# A nanobody against a putative quinol monooxygenase

The target was a putative quinol monooxygenase from Ilumatobacter, possibly a single domain of it.

Target sequence: MSKVSVIAKITANEGQRSDMIAAMGTMMEHVEANEPDTLKYILMEDGQDDDVVWMYEEYTDDEAFQAHGTSDTMKELGAALRPYAAGRPQVIVCNPVRGKGL

Starting nanobody, numbered sequentially along the chain: EVQLQESGGGLVQAGGSLRLSCAASGSTSSILLVGWYRQAPGKQREVVAVITRSGRTTYVDSVKGRFTISRDNAKNTVYLQMNSLKPEDTAVYYCNVPLYDPFSEGEWGKGTLVTVSS

This is the structural model for those sequences.
Amino acid sequence: MSKVSVIAKITANEGQRSDMIAAMGTMMEHVEANEPDTLKYILMEDGQDDDVVWMYEEYTDDEAFQAHGTSDTMKELGAALRPYAAGRPQVIVCNPVRGKGL
Amino acid sequence: EVQLQESGGGLVQAGGSLRLSCAASGSTSSILLVGWYRQAPGKQREVVAVITRSGRTTYVDSVKGRFTISRDNAKNTVYLQMNSLKPEDTAVYYCNVPLYDPFSEGEWGKGTLVTVSS
């Protein structure tokens, strides 16, 4: 089975990046407690653009990725983020090949 | 963003066959699953068949054994093979793809009409 990696860029409304990060907290806690097949779920601030947040994610396989993506918690995340997000996430889905940390 | 294009509908006699296609373009790697739905005149839209990223399939009872959903990853296309068609299969058929996007309600195609005459 092939692991799935996701890189996502989420842009906040001007001045609202920290609010958006706080709104992600419920999902961060949910993943930690309830999604053993979500192997990485890492929230990052862009080092140059104060409006931008990045996610790096890794899943055991396609089923794990699909389960996370279609969960009720994902729908709740959408509602929580909507006041602070400037647009839709840009999402890149990959299969990792090799590297440190795999 | 994903664009969907359905094709393959038409007029067919009862007992006949059609193959519907749902071709996806754009950011297709974020598609979580593909579903075929149908809506007959005066009725609510109902799910017909679903195929997941891993290839697992499910069907509504009324089409089991007659319809087959399949995927061609090289063409980014999902098919619905419809055999042993009945007049009650007459409907507009739509494909739908939920995306990995918390703000998305999914993408729908424009639909393709299937008419099954007795």
């Amino acid at each position: 089975m092939s692991k799935v990696s996701v890189i996502a860029k989420i842009t906040a409304n001007e001045g609202q990046r920290s609010d958006m990060i706080a709104a992600m907290g419920t999902m961060m806690e949910h993943v930690e407690a309830n999604e053993p097949d979500t192997l990485k779920y890492i929230l990052m601030e862009d080092g140059q653009d104060d409006d931008v947040v990045w996610m790096y994610e890794e899943y055991t396989d396609d089923e794990a990725f699909q389960a996370h993506g279609t969960s009720d918690t994902m729908k709740e995340l959408g509602a929580a983020l909507r006041p602070y997000a400037a647009g839709r996430p840009q999402v890149i889905v990959c299969n990792p090949v090799r590297g440190k940390g795999l | 963003e994903v664009q969907l294009q359905e094709s393959g509908g038409g007029l067919v006699q009862a007992g006949g066959s059609l193959r519907l296609s749902c071709a996806a373009s754009g950011s297709t790697s974020s598609i979580l699953l593909v579903g075929w739905y149908r809506q007959a005149p005066g009725k609510q839209r109902e799910v017909v068949a679903v195929i997941t990223r891993s290839g697992r399939t499910t069907y509504v009872d009324s089409v089991k054994g007659r319809f087959t959903i399949s995927r061609d990853n090289a063409k980014n296309t999902v098919y619905l093979q419809m055999n042993s068609l009945k007049p009650e299969d007459t409907a507009v058929y739509y494909c739908n793809v939920p995306l990995y996007d918390p703000f998305s309600e999914g993408e729908w195609g424009k639909g393709t009409l299937v008419t099954v005459s007795s």

Every structure described here, and every gain or loss in binding, was computed rather than measured.

## 1. S30T + R56K

In the starting nanobody, Ser30 of CDR1 grazed the target's Val91 and Val93, and Arg56 of CDR2 grazed its Glu63 and Gln66. The variant came out ahead in the prediction and became the incumbent, the design on which further substitutions were made and judged. Thr30 rested on target Val91, and Lys56 on target Glu63. Threonine's extra methyl group plausibly suited the nonpolar valine, while lysine kept a positive charge beside the glutamate, but their contributions could not be separated.

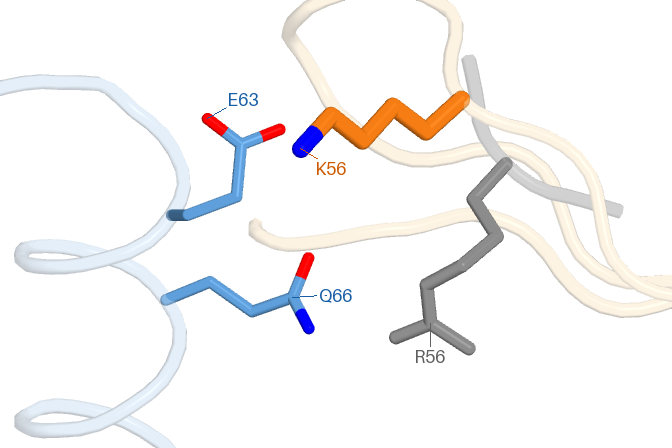
R56K beside target Glu63 and Gln66, with the old side chain gray, the new one orange and target residues blue. The close-ups each come from a single predicted structure, whose polar contacts are dashed; some don't hold up in repeat predictions, and the text doesn't count them.

## 2. T52I + R53L

In CDR2, Thr52 lay against target Gln66, while Arg53 touched target Phe65 and formed a salt bridge with Asp62 on the same helix. Computed binding went down sharply, and the incumbent stayed. No reliable arrangement of the complex emerged, so new contacts could not be assigned. Leucine cannot pair with a carboxylate, and two hydrocarbon side chains probably matched this largely polar patch poorly.

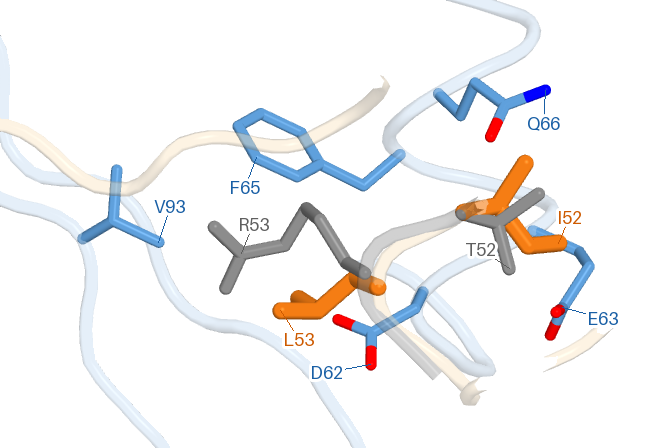
T52I + R53L laid onto the incumbent's pose, near target Asp62, Phe65 and Gln66.

## 3. S29M + F103M

The binder's Ser29 only brushed target Val93, whereas Phe103 of CDR3 nestled among the target's Gly78, Leu81, Arg82, Ala85, Arg88 and Pro89. By the model, this variant was far less likely to bind, and it was dropped. Its position on the target was uncertain. Losing Phe103 seemed the likelier cause, since flexible methionine lacks the broad, rigid face of an aromatic ring.

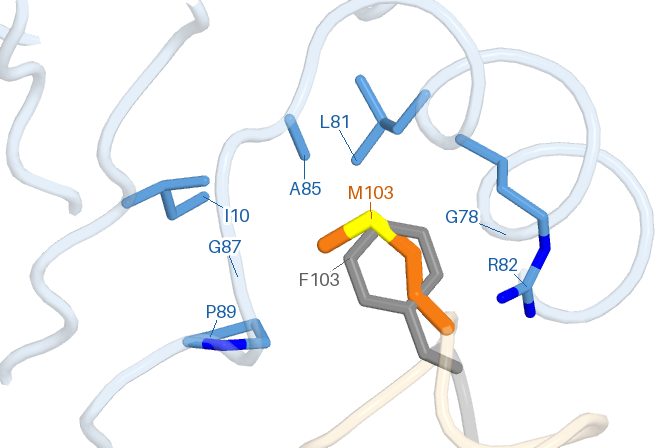
F103M among target Leu81, Arg82, Ala85 and Pro89.

## 4. T52Q + P102L

These substitutions replaced Thr52, which touched target Gln66, and Pro102 of CDR3, which touched target Pro89. The pair was expected to hurt severely and was not kept. The model gave no dependable complex. Proline restricts the backbone, so its removal may have loosened CDR3, although the longer side chain at binder position 52 could also have interfered.

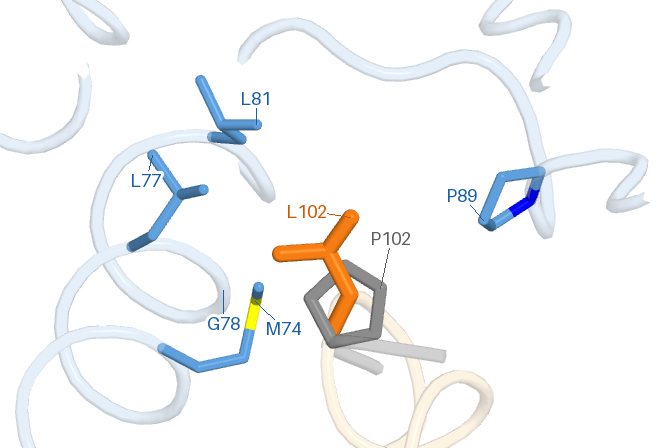
P102L near target Met74, Leu77 and Pro89.

## 5. S54R + P102Y

Ser54 of CDR2 made glancing contact with target Asp62 and Glu63, and Pro102 sat against target Pro89. The variant came out behind in the prediction, leaving the incumbent in place.

Arg54 formed a salt bridge with target Asp62 and hydrogen bonds to the target's Asn95 and the backbone of its Ser2 and Lys3. Tyr102 reached nonpolar target residues including Ala8, Ile10, Met74 and Leu77, and hydrogen-bonded to Glu57. However, the binder's Leu32, Thr52 and Arg53 lost their packing against target Thr70, Gln66 and Asp62, respectively. The larger side chains may have won their contacts by shifting the nanobody out of a better fit.

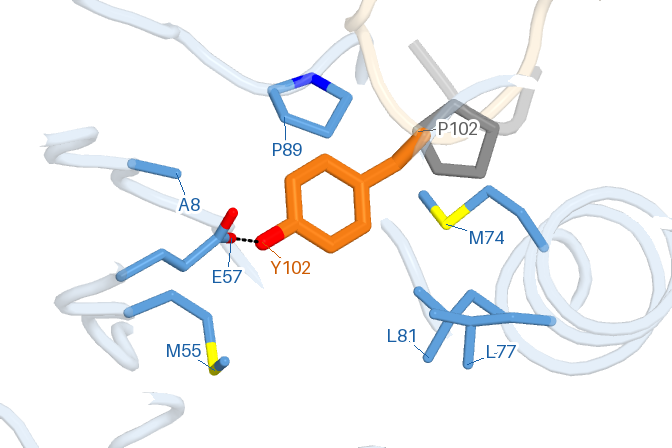
P102Y among target Ala8, Glu57, Met74 and Leu77.

## 6. L32F + P102L

Leu32 of CDR1 lay across the target's Phe65, Gln66, Gly69 and Thr70, while Pro102 met target Pro89. Computed binding fell steeply, and the variant was discarded. It could not be placed reliably. A second large loss involving P102L cast suspicion on that substitution, though it had not been tested alone.

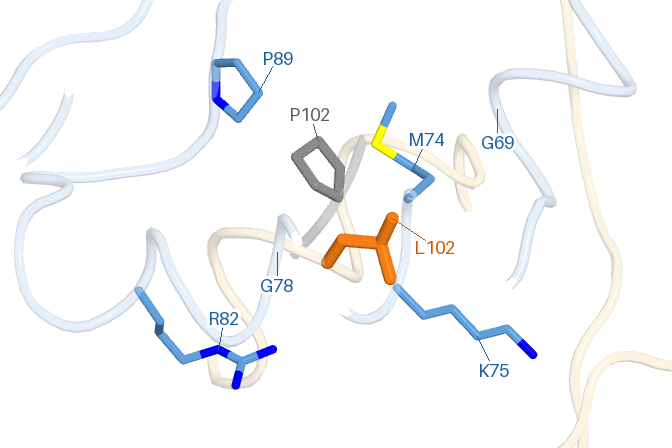
P102L near target Met74, Gly78 and Pro89.

## 7. L33P + Y100T

Leu33 of CDR1 touched target Gln66. Tyr100 of CDR3 filled a pocket lined by the target's Val6, Phe65, Gly69, Met74 and Val91, hydrogen-bonding there to Glu57, Tyr59 and His68. This variant finished far behind the incumbent in the prediction, with no trustworthy bound structure. Threonine was presumably too short to reach the tyrosine's polar partners, and proline may also have distorted CDR1.

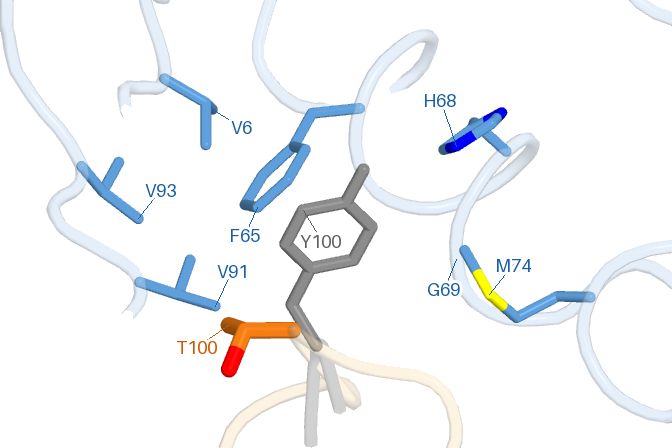
Y100T among target Val6, Phe65, His68 and Met74.

## 8. T30I + F103T

The binder's Thr30 rested on target Val91, and Phe103 occupied the site around target Leu81 and Pro89. Together the substitutions were expected to hurt greatly, so neither was retained. The new contacts remained unresolved. Small, polar threonine could hardly cover the same surface as phenylalanine, and the result, like that with methionine, suggested that the ring mattered.

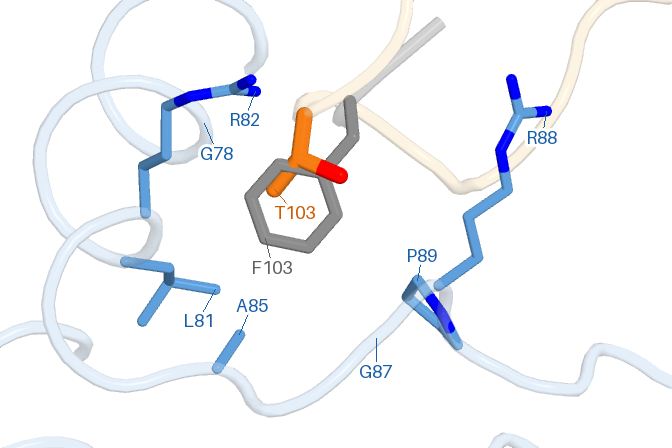
F103T beside target Gly78, Leu81, Arg88 and Pro89.

## 9. K56S + Y100A

Lys56 lay against target Glu63, and Tyr100 held its hydrogen bonds to target Glu57, Tyr59 and His68. Computed binding went down, and the incumbent stood. Ser56 made no lasting contact, and Ala100 reached only target Phe65. The binder's Asp101 replaced Pro102 against target Pro89, while Ser54 settled on target Glu63. Emptying the tyrosine pocket probably cost the most. Because a defined complex survived here, loss of the ring alone might not explain variant 7.

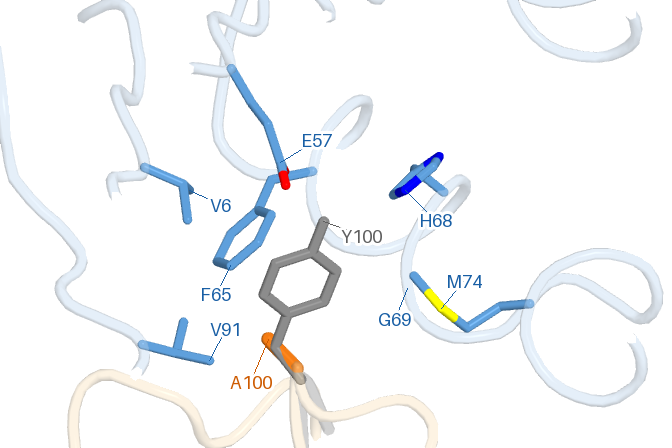
Y100A among target Glu57, Phe65, His68 and Met74.

## 10. S29W + L33H

Within CDR1, Ser29 skimmed target Val93 and Leu33 leaned on target Gln66. The model rated the variant much less likely to bind, and it was set aside. No convincing complex was available to show why. Either tryptophan's bulk or a polar ring in place of leucine could have disturbed the loop.

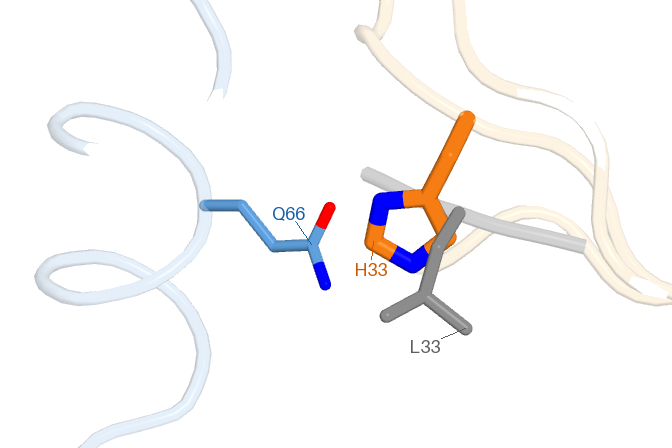
L33H beside target Gln66.

## 11. T52L + R53L

The binder's Thr52 adjoined target Gln66, and Arg53 paired with target Asp62 while touching Phe65 nearby. In the prediction the variant came out far behind the incumbent, without a settled orientation. Leucine at position 52 fared no better than isoleucine had in variant 2. Both variants removed the Arg53 salt bridge and the Thr52 hydroxyl, so either loss could have been responsible.

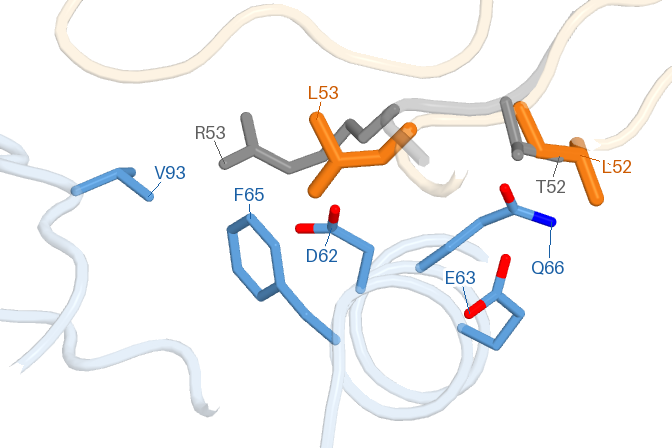
T52L + R53L superimposed on the incumbent's pose, near target Asp62, Phe65 and Gln66.

## 12. R53W + P102Q

Here Arg53, the charge partner of target Asp62, changed along with Pro102, the neighbor of target Pro89. Computed binding dropped heavily, and both substitutions were abandoned. The bound geometry was undetermined. Tryptophan offered surface but no charge, and glutamine lacked proline's rigidity, so CDR2 and CDR3 may both have suffered.

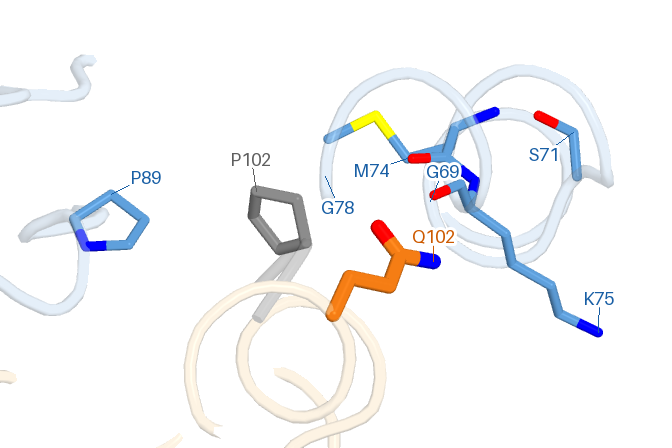
P102Q near target Met74, Lys75 and Pro89.

## 13. L33A + Y100K

Leu33 contacted target Gln66, while Tyr100 lay in the pocket containing target Glu57. The variant was far less likely to bind than the incumbent, by the model, and had no credible placement. Although lysine could in principle pair with glutamate, it probably could not reproduce tyrosine's ring packing and hydrogen bonds. Shortening Leu33 may have added to the loss.

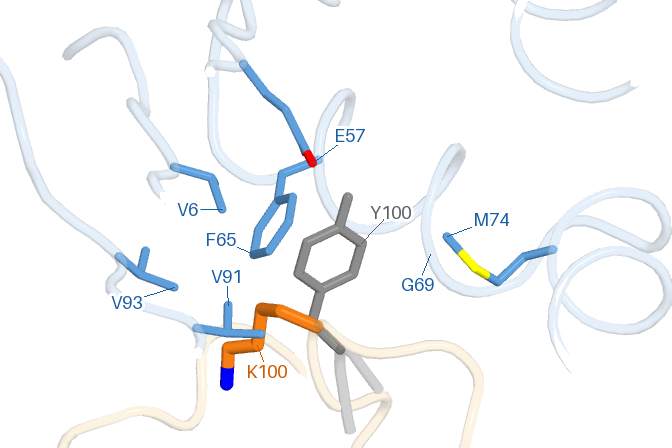
Y100K among target Val6, Glu57, Phe65 and Met74.

## 14. P98V + L99I

Neither Pro98 nor Leu99, just before Tyr100 in CDR3, touched the target consistently. Computed binding went up, and this variant became the incumbent. Val98 only grazed target Thr70, Ile99 made no stable contact, and the binder's Lys56 lost its packing on target Glu63. These contacts did not explain the gain. One possibility was that the two β-branched residues favored a loop shape suited to the target.

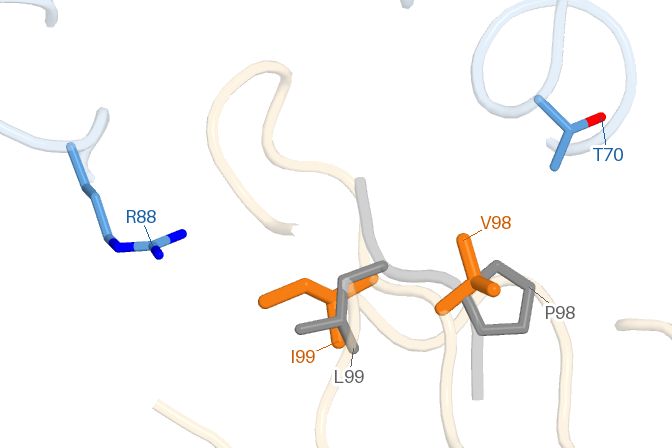
P98V + L99I with target Thr70 and Arg88.

## 15. S29W + L32F

In the new incumbent, Ser29 lightly touched target Val93, and Leu32 covered target Phe65, Gly69 and Thr70. The combination was expected to hurt and was not carried forward. Trp29 found no steady partner, while Phe32 met target Phe65, Gln66 and Gly69 but not Thr70. The binder's Tyr100 gained packing on target Val91 but lost its hydrogen bond to Tyr59, suggesting that added bulk had nudged it. Since this complex remained defined, neither substitution seemed sufficient to explain the larger losses of variants 6 and 10.

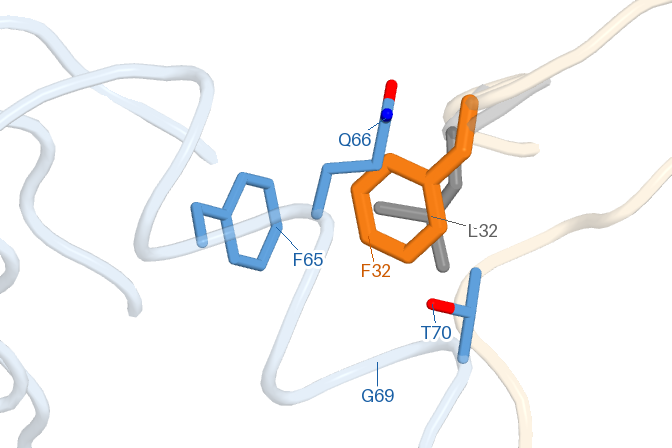
L32F against target Phe65, Gln66, Gly69 and Thr70.

## 16. Y100W + D101W

In CDR3, Tyr100 hydrogen-bonded to target Glu57, Tyr59 and His68, and Asp101 formed a salt bridge with target Arg88. The prediction put this variant far behind the incumbent and yielded no secure binding mode. Tryptophan kept position 100 aromatic but changed its shape and removed the hydroxyl. That change, the missing negative charge at position 101, or both probably accounted for the decline.

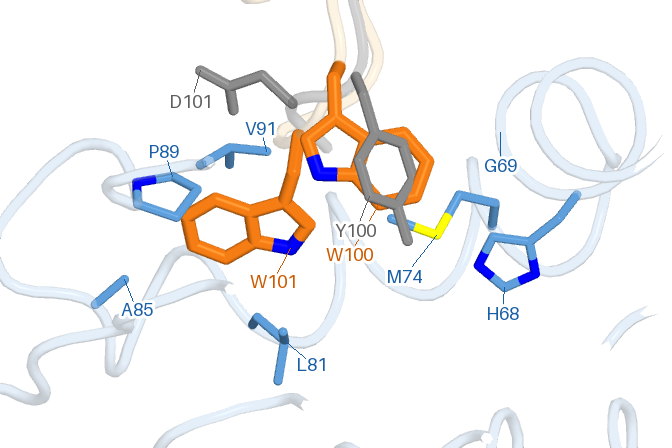
Y100W + D101W near target His68, Met74, Leu81 and Pro89.

## 17. R53K + S104T

Arg53 packed against target Asp62 and Phe65, making a salt bridge to the former, while Ser104 of CDR3 brushed target Arg88. Computed binding went down, so the incumbent remained. Lys53 kept the packing but lost the salt bridge. Thr104 still only skimmed target Arg88, and the binder's Phe103 gained a backbone hydrogen bond to target Arg82. Arginine's reach and forked guanidinium group may have mattered beyond charge alone, although S104T could have contributed.

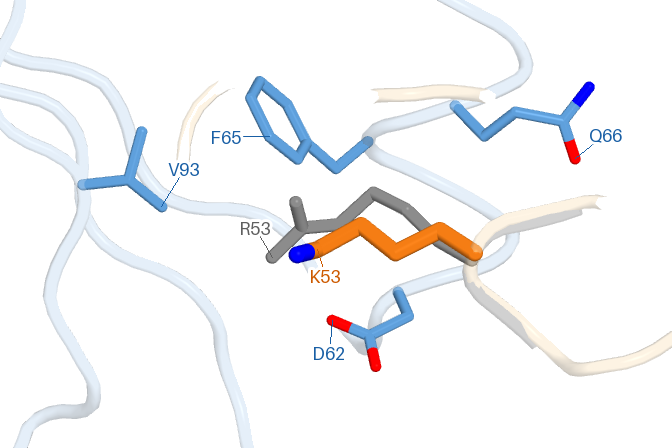
R53K beside target Asp62, Phe65 and Gln66.

## 18. L33V + T57I

Leu33 rested on target Gln66 and Thr70, whereas Thr57 of CDR2 had no persistent target contact. The variant was more likely to bind, by the model, and both substitutions were kept. Val33 merely grazed target Thr70, and Ile57 remained uninvolved. Elsewhere, Arg53 gained packing on target Gln66 as Thr52 lost it, and Ser54 gained packing on target Asp62 and a backbone hydrogen bond to Gln66. The smaller valine may have let CDR2 settle against the helix, though an indirect effect of Ile57 was also possible.

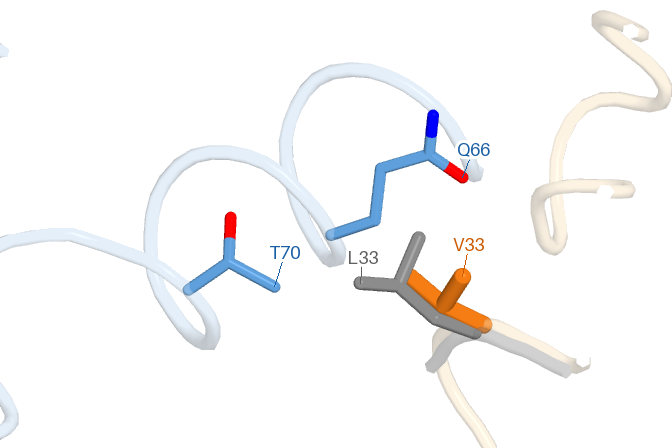
L33V beside target Gln66 and Thr70.

## What the predictions favored

Variant 18 was the best design overall and came out far ahead of the starting nanobody in the prediction, with a confidently modelled interface. It carried S30T + L33V + R56K + T57I + P98V + L99I.

Final sequence: EVQLQESGGGLVQAGGSLRLSCAASGSTSTILVVGWYRQAPGKQREVVAVITRSGKITYVDSVKGRFTISRDNAKNTVYLQMNSLKPEDTAVYYCNVVIYDPFSEGEWGKGTLVTVSS

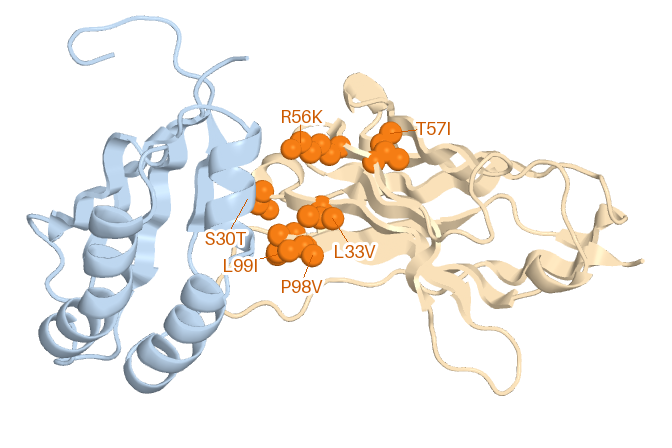
The final complex, with the target pale blue, the binder pale orange and side chains that differ from the start as orange spheres.

In CDR3, the predictions favored keeping Tyr100, with its ring in the pocket and hydrogen bonds to target Glu57, Tyr59 and His68. They also favored an acidic residue at binder position 101 facing target Arg88, proline at 102 against target Pro89, and phenylalanine at 103 beside target Leu81 and Ala85.

In CDR2, the preference was for polar side chains. Arg53 paired with target Asp62, Thr52 and Ser54 hydrogen-bonded to target Gln66, and Lys56 formed a salt bridge with target Glu63 in the final model. In CDR1, moderately sized Thr30 and Leu32 supplied packing against target Val91 and the Phe65 helix, respectively.

Because substitutions came in pairs, these preferences remained inferences. Taken together, the predictions favored modest changes around the main contacts, often to β-branched residues. They disfavored replacing the aromatic anchors or Pro102, removing the salt bridges of Arg53 and Asp101, and adding bulky rings to CDR1.